The binder covers a mostly helical surface of a DUF2795 domain-containing protein from Micrococcales. Isoleucine, alanine and cysteine side chains form a nonpolar patch there, bordered by aspartates and arginines.

Target sequence: MSTVHGAGGADPEATLAADLAGLRVALAEHPFPTRQDDLIAACIGRGVPARLCCRLSRLTRTREYASMAEVCADIVRVEEEAHALDG

The binder is a nanobody, which starts as: QVQLAESGGGLVQAGGSLRLSCAASGRTSSLALMGWFRQAPGKERDFVAGIFLSNGNTYYADSVKGRFTITRDNYKNTLYLQMDSLKPEDTAVYYCKGEEERIPPSPDDSVWGQGTLVTVSS

Modelled complex:
């Protein structure tokens, strides 16, 4: 049930890496520190694809981030937790 | 193929309320993100509110926080925007947007409705 599938059976680790690269580009000029709400509003407003916005939507709503590195680390943590539940 | 159809726009006095509806039809199970945008005369289309369909989380532009509420009825495949405490600055054509989550991600994953006009008079 909690298995994560990409369309056509894409490699989850490669998909995560590509998503993080896309978010770094999309948020290259976003000011920090920032809240999760501000990150998502910026991405949606710029037309960033839903898949990347969905990565942000899974983060803790109450968290403030000091850098893009912190955002990326939290996305990885959420993905690792999802995989651990499958195991 | 997903089709979106907005309704509920109209003329309302400042301080009043309206509720917009966006009926989704077709392959709606593929949608991951839905939202409302608006375009005032002579301006670009701006984000208003969004909802992620997997977890129900909602997000709002600062200009509408506390006044607008986005909701979705999964059984009817309908997205709503409740607009309270309306201001003349809210006057715009409001568009519903639906977006699929695809790999690889693409801007072409989105679909728009035809728009519904909201006019707020002072």
């Amino acid at each position: 049930m909690s298995t994560v599938h990409g369309a056509g059976g894409a490699d989850p680790e490669a998909t995560l890496a590509a998503d993080l690269a896309g978010l770094r580009v999309a948020l290259a000029e976003h000011p920090f520190p920032t809240r999760q709400d501000d990150l998502i509003a910026a991405c949606i407003g710029r037309g960033v694809p839903a898949r990347l916005c969905c990565r942000l939507s899974r983060l803790t709503r109450t968290r403030e981030y000091a850098s893009m590195a912190e955002v990326c680390a939290d996305i990885v943590r959420v993905e690792e937790e999802a995989h651990a539940l499958d195991g | 193929q997903v089709q979106l159809a907005e309704s509920g726009g109209g003329l309302v006095q400042a301080g009043g309320s309206l509720r917009l509806s966006c009926a989704a039809s077709g392959r709606t199970s593929s949608l991951a993100l839905m939202g409302w945008f608006r375009q005032a005369p002579g301006k670009e289309r701006d984000f208003v509110a969004g909802i992620f369909l997997s977890n129900g989380n909602t997000y709002y532009a600062d200009s509408v926080k506390g006044r607008f509420t986005i909701t979705r009825d999964n059984y009817k495949n309908t997205l709503y925007l409740q607009m309270d405490s309306l201001k003349p600055e809210d006057t715009a054509v409001y568009y519903c947007k639906g977006e699929e989550e695809r790999i690889p991600p693409s801007p072409d994953d989105s679909v728009w409705g035809q728009g519904t006009l909201v006019t707020v008079s002072s």

Residues are numbered sequentially along each chain, not by an antibody scheme. All structures and binding effects here are computed, and none comes from an experiment. Each round alters the reference, the best design so far.

Problem: Pro107, in the binder's CDR3, grazes target Pro49. What does the replacement Pro107 to Ile do?

Solution: Predicted affinity is essentially unchanged, and the starting design remains the reference. Ile107 only brushes target Gly47 and Pro49, so it is probably too peripheral to matter.

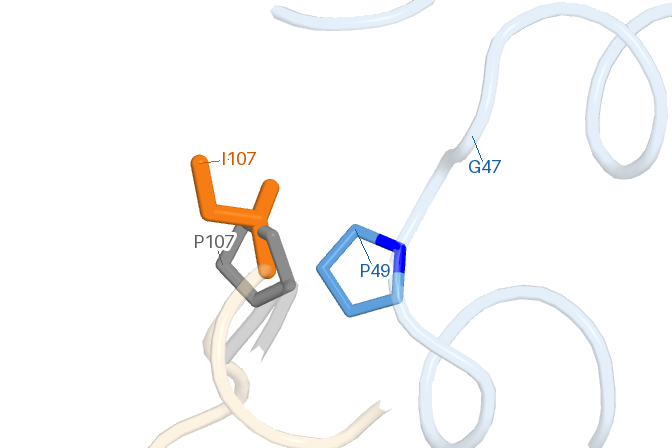
Pro107 to Ile, with the old side chain gray, the new one orange, and target Gly47 and Pro49 blue. Throughout, dashed lines are the polar contacts of just the one model drawn; only those that persist from model to model count as bonds in the text.

Problem: CDR3's Glu101 forms salt bridges with target Arg51 and Arg58 and lies against Arg51 and Cys54. How does Glu101 to Gln fare?

Solution: The predicted effect is negative, so Glu101 stays. Gln101 merely skims target Ala50 and Arg51. The two side chains are similar in size, which points to the lost charge as the cause.

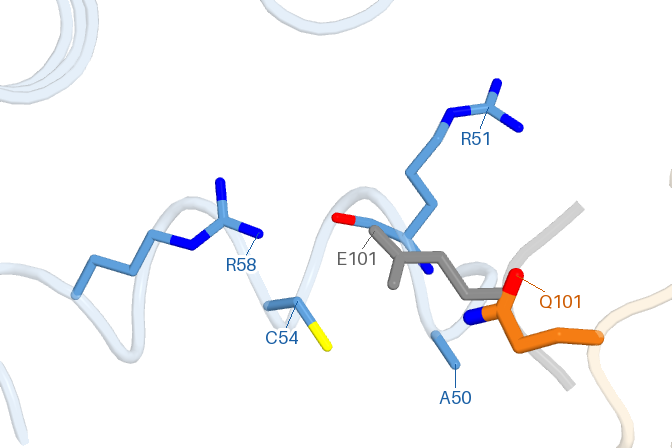
Glu101 to Gln, with target Ala50, Arg51, Cys54 and Arg58.

Problem: CDR1's Leu33 contacts target Ile44 and Ala50, while CDR2's Phe52 covers target Ile40, Ile44, Cys53, Cys54 and Ser57. What follows from Leu33 to Asn plus Phe52 to Gln?

Solution: Predicted affinity decreases sharply, and both are discarded. The binder can no longer be placed reliably. Polar amides probably suit this nonpolar patch poorly, though their separate effects are unknown.

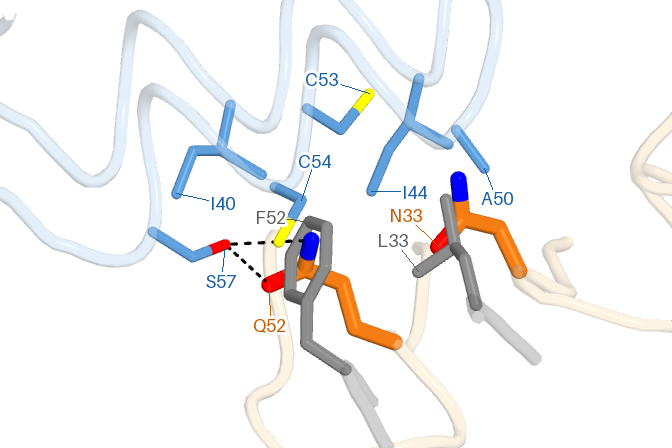
Leu33 to Asn and Phe52 to Gln, with target Ile40, Ile44, Ala50 and Cys53.

Problem: CDR2's Tyr59 rests against target Gln36, Asp37, Ile40 and Arg61, hydrogen bonding to Gln36 and Arg61. What comes of Tyr59 to Glu?

Solution: It is predicted to improve binding, and the variant becomes the reference. Glu59 contacts target Asp37, Ile40 and Ile44 and forms a salt bridge with Arg61. In this setting, that attraction may outweigh repulsion from nearby Asp37.

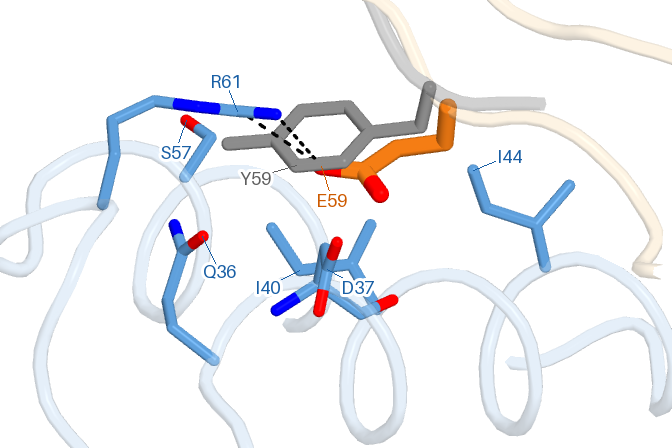
Tyr59 to Glu, with target Gln36, Asp37, Ile40, Ile44 and Arg61.

Problem: Binder Phe52 spans the nonpolar patch, and Glu59 pairs with target Arg61. What happens with Phe52 to Val and Glu59 to Phe together?

Solution: This variant is expected to be a much weaker binder and is dropped. Val52 reaches only target Ser57, while Phe59 keeps the neighbouring contacts but cannot form the salt bridge. Either loss could contribute.

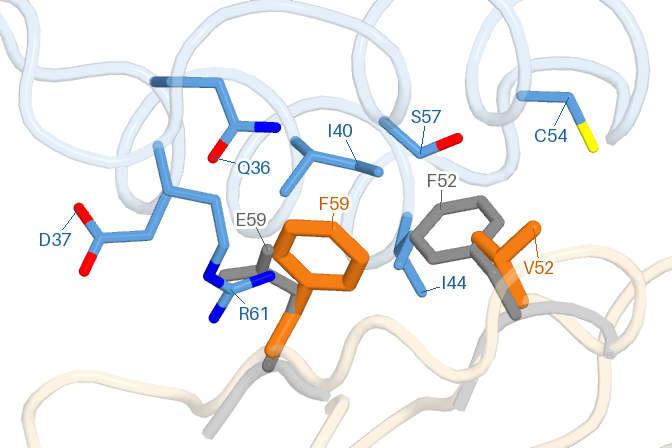
Phe52 to Val and Glu59 to Phe, with target Asp37, Ile40, Ile44, Ser57 and Arg61.

Problem: In the current reference, binder Leu33 touches target Ile44, Ala50 and Cys53. How does Leu33 to Met compare?

Solution: Predicted affinity decreases, so leucine stays. Met33 touches the same residues, and binder Glu99 even gains contact with target Pro49 and a hydrogen bond to the Ala50 backbone. The contacts do not explain the decline.

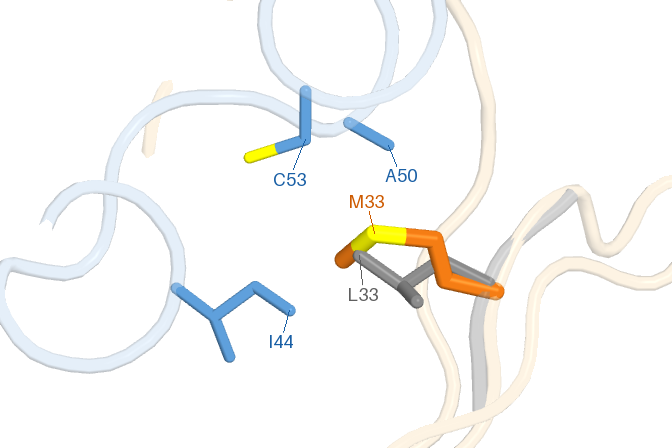
Leu33 to Met, with target Ile44, Ala50 and Cys53.

Problem: Binder Leu33 sits on the nonpolar patch, and Glu59 meets target Asp37, Ile40, Ile44 and Arg61. What does Leu33 to Ala with Glu59 to Trp do?

Solution: The pair is predicted to impair binding severely and is not kept. No dependable bound arrangement emerges. Alanine may leave a gap and tryptophan may crowd its neighbours, but this round cannot separate them.

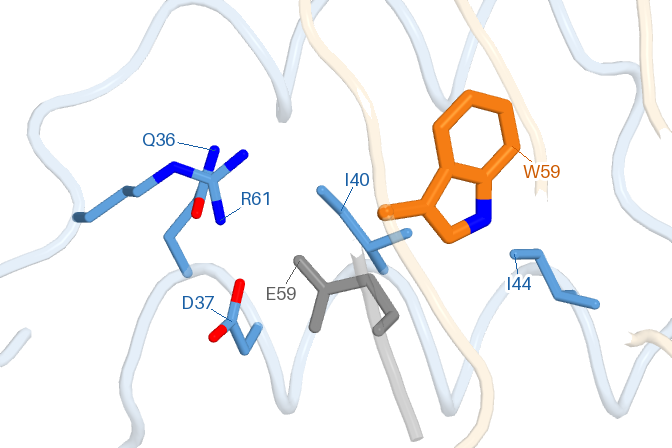
Glu59 to Trp, with target Gln36, Asp37, Ile40, Ile44 and Arg61.

Problem: The ring of binder Phe52 lies across target Ile40, Ile44, Cys53, Cys54 and Ser57. What is the effect of Phe52 to Gly?

Solution: The predicted effect is strongly negative, and the reference stands. The binder's position becomes uncertain. Glycine has no side chain, so it presumably leaves the patch uncovered and may also loosen the loop.

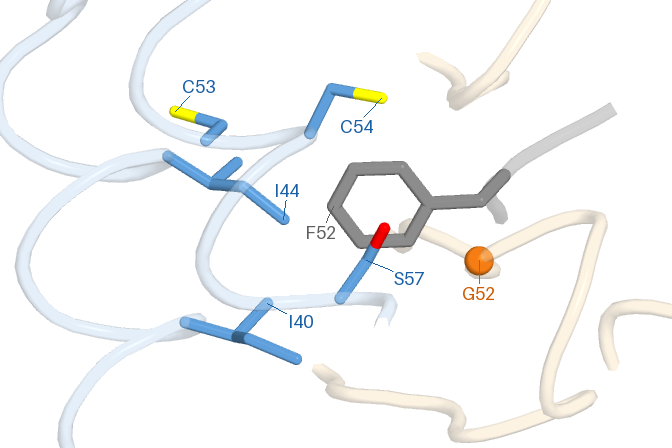
Phe52 to Gly, with target Ile40, Ile44, Cys53, Cys54 and Ser57.

Problem: Phe52 to Ile exchanges the binder's ring on that same patch for a branched nonpolar side chain. How does it fare?

Solution: It is expected to reduce affinity, so Phe52 is retained. Ile52 touches only target Ser57, and gains elsewhere, including a hydrogen bond from binder Asn55 to that serine's backbone, do not compensate. Nonpolar character seems insufficient without the ring's reach.

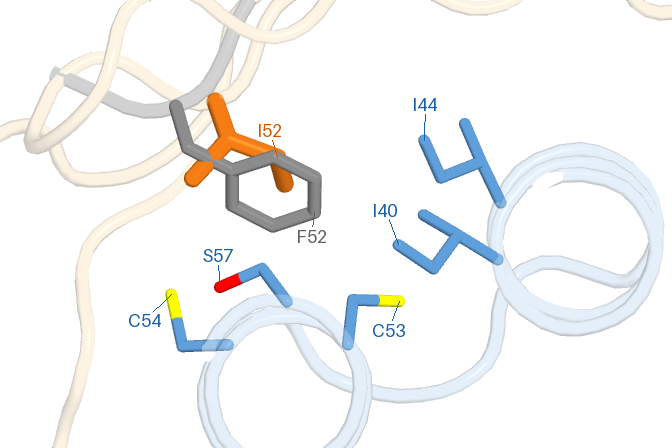
Phe52 to Ile, with target Ile40, Ile44, Cys53, Cys54 and Ser57.

Problem: Binder Glu59 lies against target Asp37, Ile40 and Ile44 and pairs with Arg61. What does Glu59 to Trp do alone?

Solution: Predicted affinity decreases steeply, and Glu59 stays. The complex cannot be modelled with confidence, perhaps because the double ring is too bulky here. This replacement could by itself account for the seventh round, leaving the effect of Leu33 to Ala unknown.

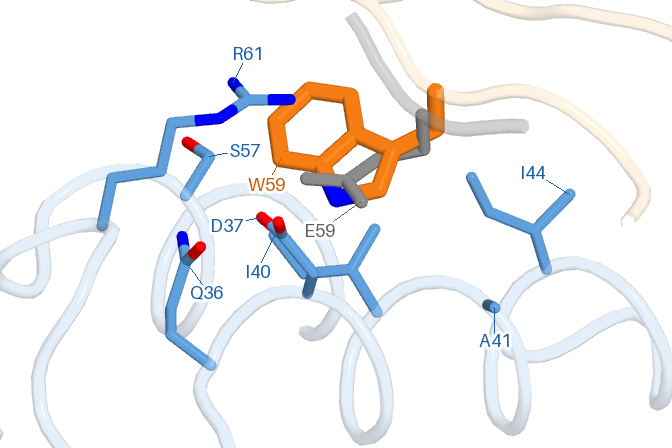
Glu59 to Trp, with target Asp37, Ile40, Ala41, Ile44 and Arg61.

Problem: CDR3's Ile103 contacts target Thr15 and Arg51. What follows from Ile103 to Val?

Solution: The predicted effect is neutral, leaving the reference as it is. The shorter Val103 keeps target Arg51 but loses Thr15, suggesting that the threonine contact contributes little.

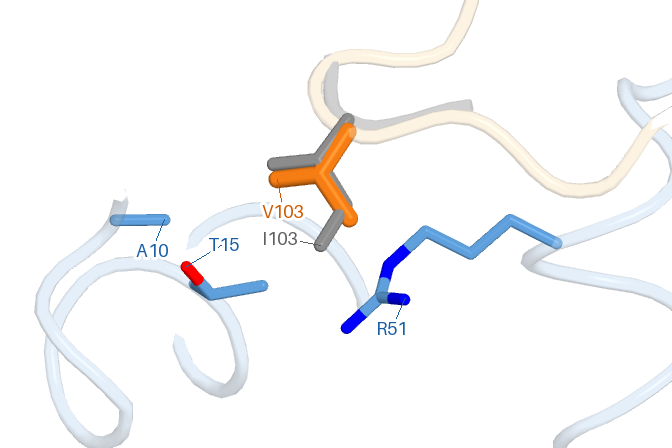
Ile103 to Val, with target Ala10, Thr15 and Arg51.

Problem: Ile103 to Glu puts a negative charge where the binder touches target Thr15 and Arg51. What is the result?

Solution: Binding is predicted to stay about the same, and Ile103 remains. Glu103 touches both residues without forming a salt bridge. Simply placing an acid near an arginine apparently guarantees no gain.

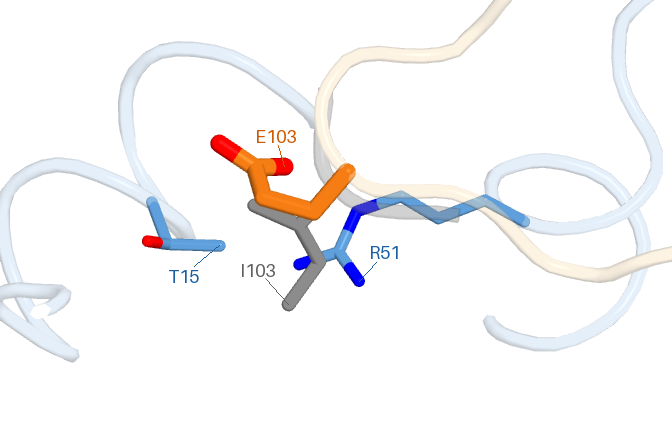
Ile103 to Glu, with target Thr15 and Arg51.

Problem: Binder Glu101 still bridges target Arg51 and Arg58 and touches Cys54. How does Glu101 to Gln fare now that the reference carries Glu59?

Solution: It is again predicted to impair binding and is set aside. Gln101 rests against target Arg51, but both salt bridges are gone. The same outcome in two backgrounds supports a role for the charge.

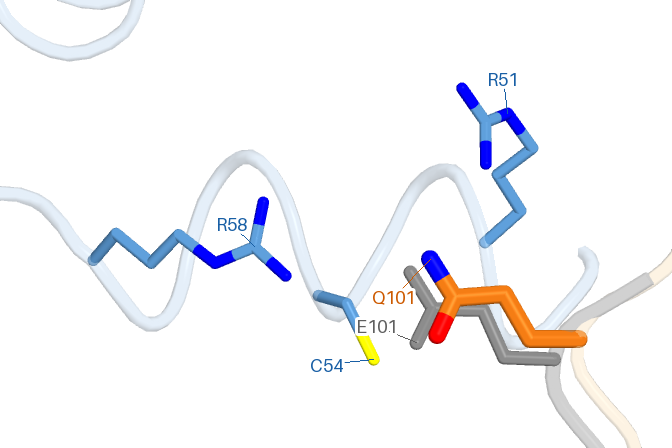
Glu101 to Gln, with target Arg51, Cys54 and Arg58.

Problem: Binder Phe52 covers the target's Ile40, Ile44, Cys53, Cys54 and Ser57. What comes of Phe52 to Glu?

Solution: The variant is expected to be a far weaker binder, so the reference holds. It has no reliable placement on the target. Burying a carboxylate against nonpolar side chains is costly, which probably compounds the loss of the ring.

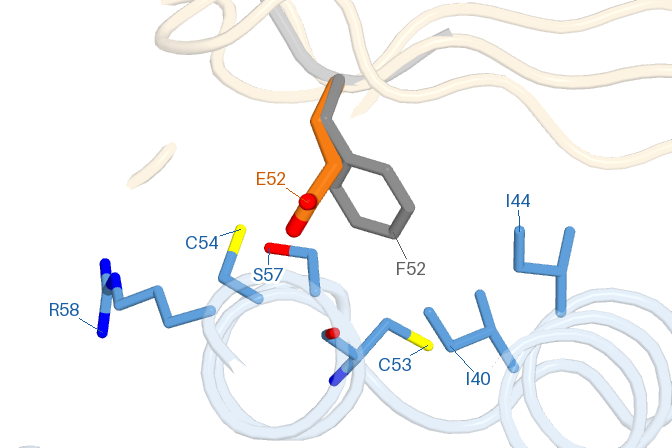
Phe52 to Glu, overlaid on the reference's pose, with target Ile40, Ile44, Cys53, Cys54, Ser57 and Arg58.

Problem: CDR2's Ser54 makes no consistent contact with the target. What does Ser54 to Phe do?

Solution: Predicted affinity increases, and Phe54 joins the reference. Its ring lies against target Cys54, Ser57 and Arg58, while binder Asn55 gains hydrogen bonds to the side chain and backbone of Ser57. The benefit likely comes from extending the interface beside binder Phe52.

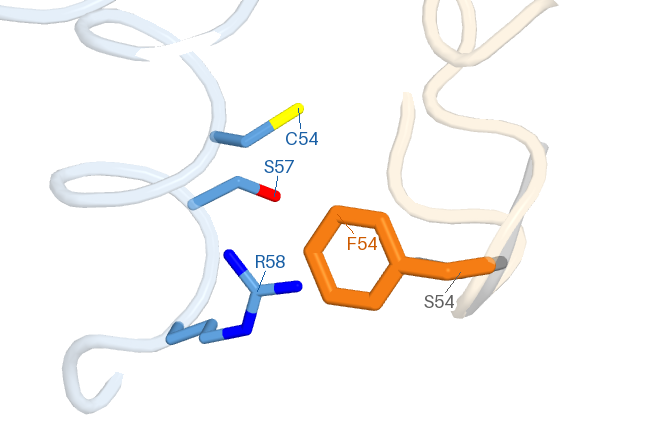
Binder Ser54 to Phe, with target Cys54, Ser57 and Arg58.

Problem: Binder Glu59 pairs with target Arg61 but sits near the like-charged Asp37, and CDR3's Ser106 has no lasting target contact. What happens with Glu59 to Tyr plus Ser106 to Asp?

Solution: Together they are expected to enhance affinity, and both are carried forward. Tyr59 contacts target Asp37, Ile40, Ala41 and Ile44, shedding both the salt bridge and the repulsion. Asp106 only grazes target Pro49, but binder Asp109 gains a hydrogen bond to the target's Ala50 backbone. Neither replacement can be credited alone, so this does not show that tyrosine now beats glutamate.

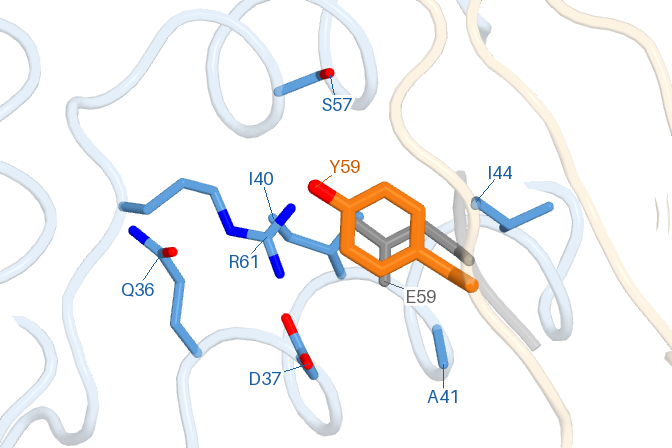
Glu59 to Tyr, with target Asp37, Ile40, Ala41, Ile44 and Arg61.

Problem: CDR3's Asp109 hydrogen bonds to the backbone of target Ala50. How does Asp109 to Pro compare?

Solution: The predicted effect is large and negative, so Asp109 stays. Pro109 makes no stable target contact. Farther away, contacts shift: binder Tyr59 leaves target Ala41 and Ile44, and binder Lys65 loses a salt bridge with target Asp38. Besides removing the hydrogen bond, proline may reshape CDR3 and tilt the binder.

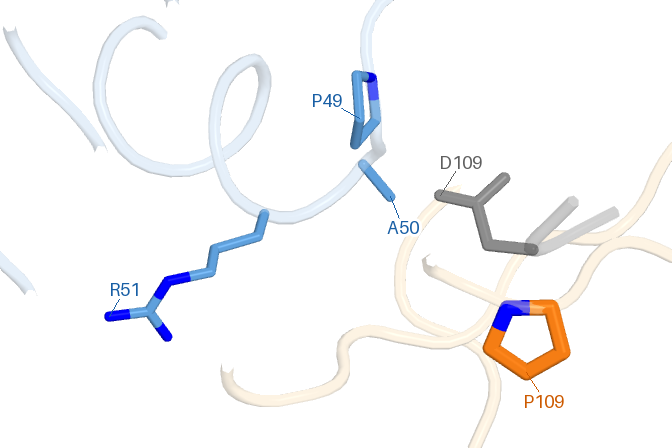
Asp109 to Pro, with target Pro49, Ala50 and Arg51.

The best design overall comes from the sixteenth round: QVQLAESGGGLVQAGGSLRLSCAASGRTSSLALMGWFRQAPGKERDFVAGIFLFNGNTYYADSVKGRFTITRDNYKNTLYLQMDSLKPEDTAVYYCKGEEERIPPDPDDSVWGQGTLVTVSS

It differs from the start by Ser54 to Phe and Ser106 to Asp, since position 59 has returned to tyrosine. It is expected to be a much stronger binder than the starting design, and its interface is modelled with confidence.

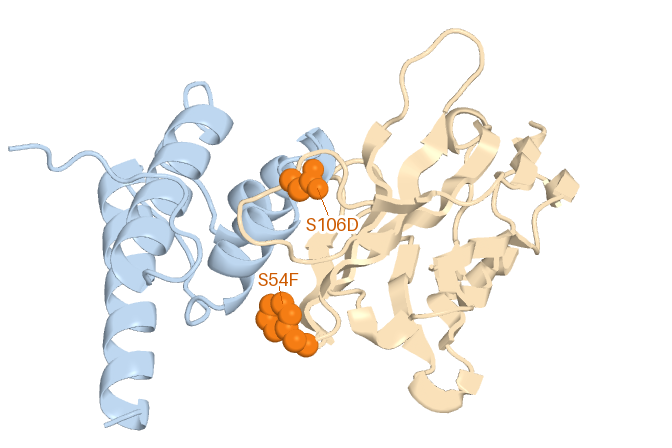
The final complex, with the target pale blue, the binder pale orange, and binder Phe54 and Asp106 as orange spheres.

Against this target, the predictions favor aromatic cover from CDR2. Binder Phe52 spans the nonpolar patch, and Phe54 extends that cover toward target Arg58, with Asn55 hydrogen bonding alongside. Leucine is preferred to methionine at binder position 33. The binder's Phe47 and Pro105 also sit in the interface but are untested.

Around the patch, the predictions favor acidic side chains with defined partners: binder Glu101 for target Arg51 and Arg58, and binder Asp109 for the target's Ala50 backbone. Binder position 59 accommodates glutamate or tyrosine, while positions 103 and 107 are indifferent to the replacements tried. Asp106 is supported only as part of a pair. The binder changes to avoid, as modelled, are a smaller or charged residue at 52, tryptophan at 59, loss of the charge at 101 and proline at 109.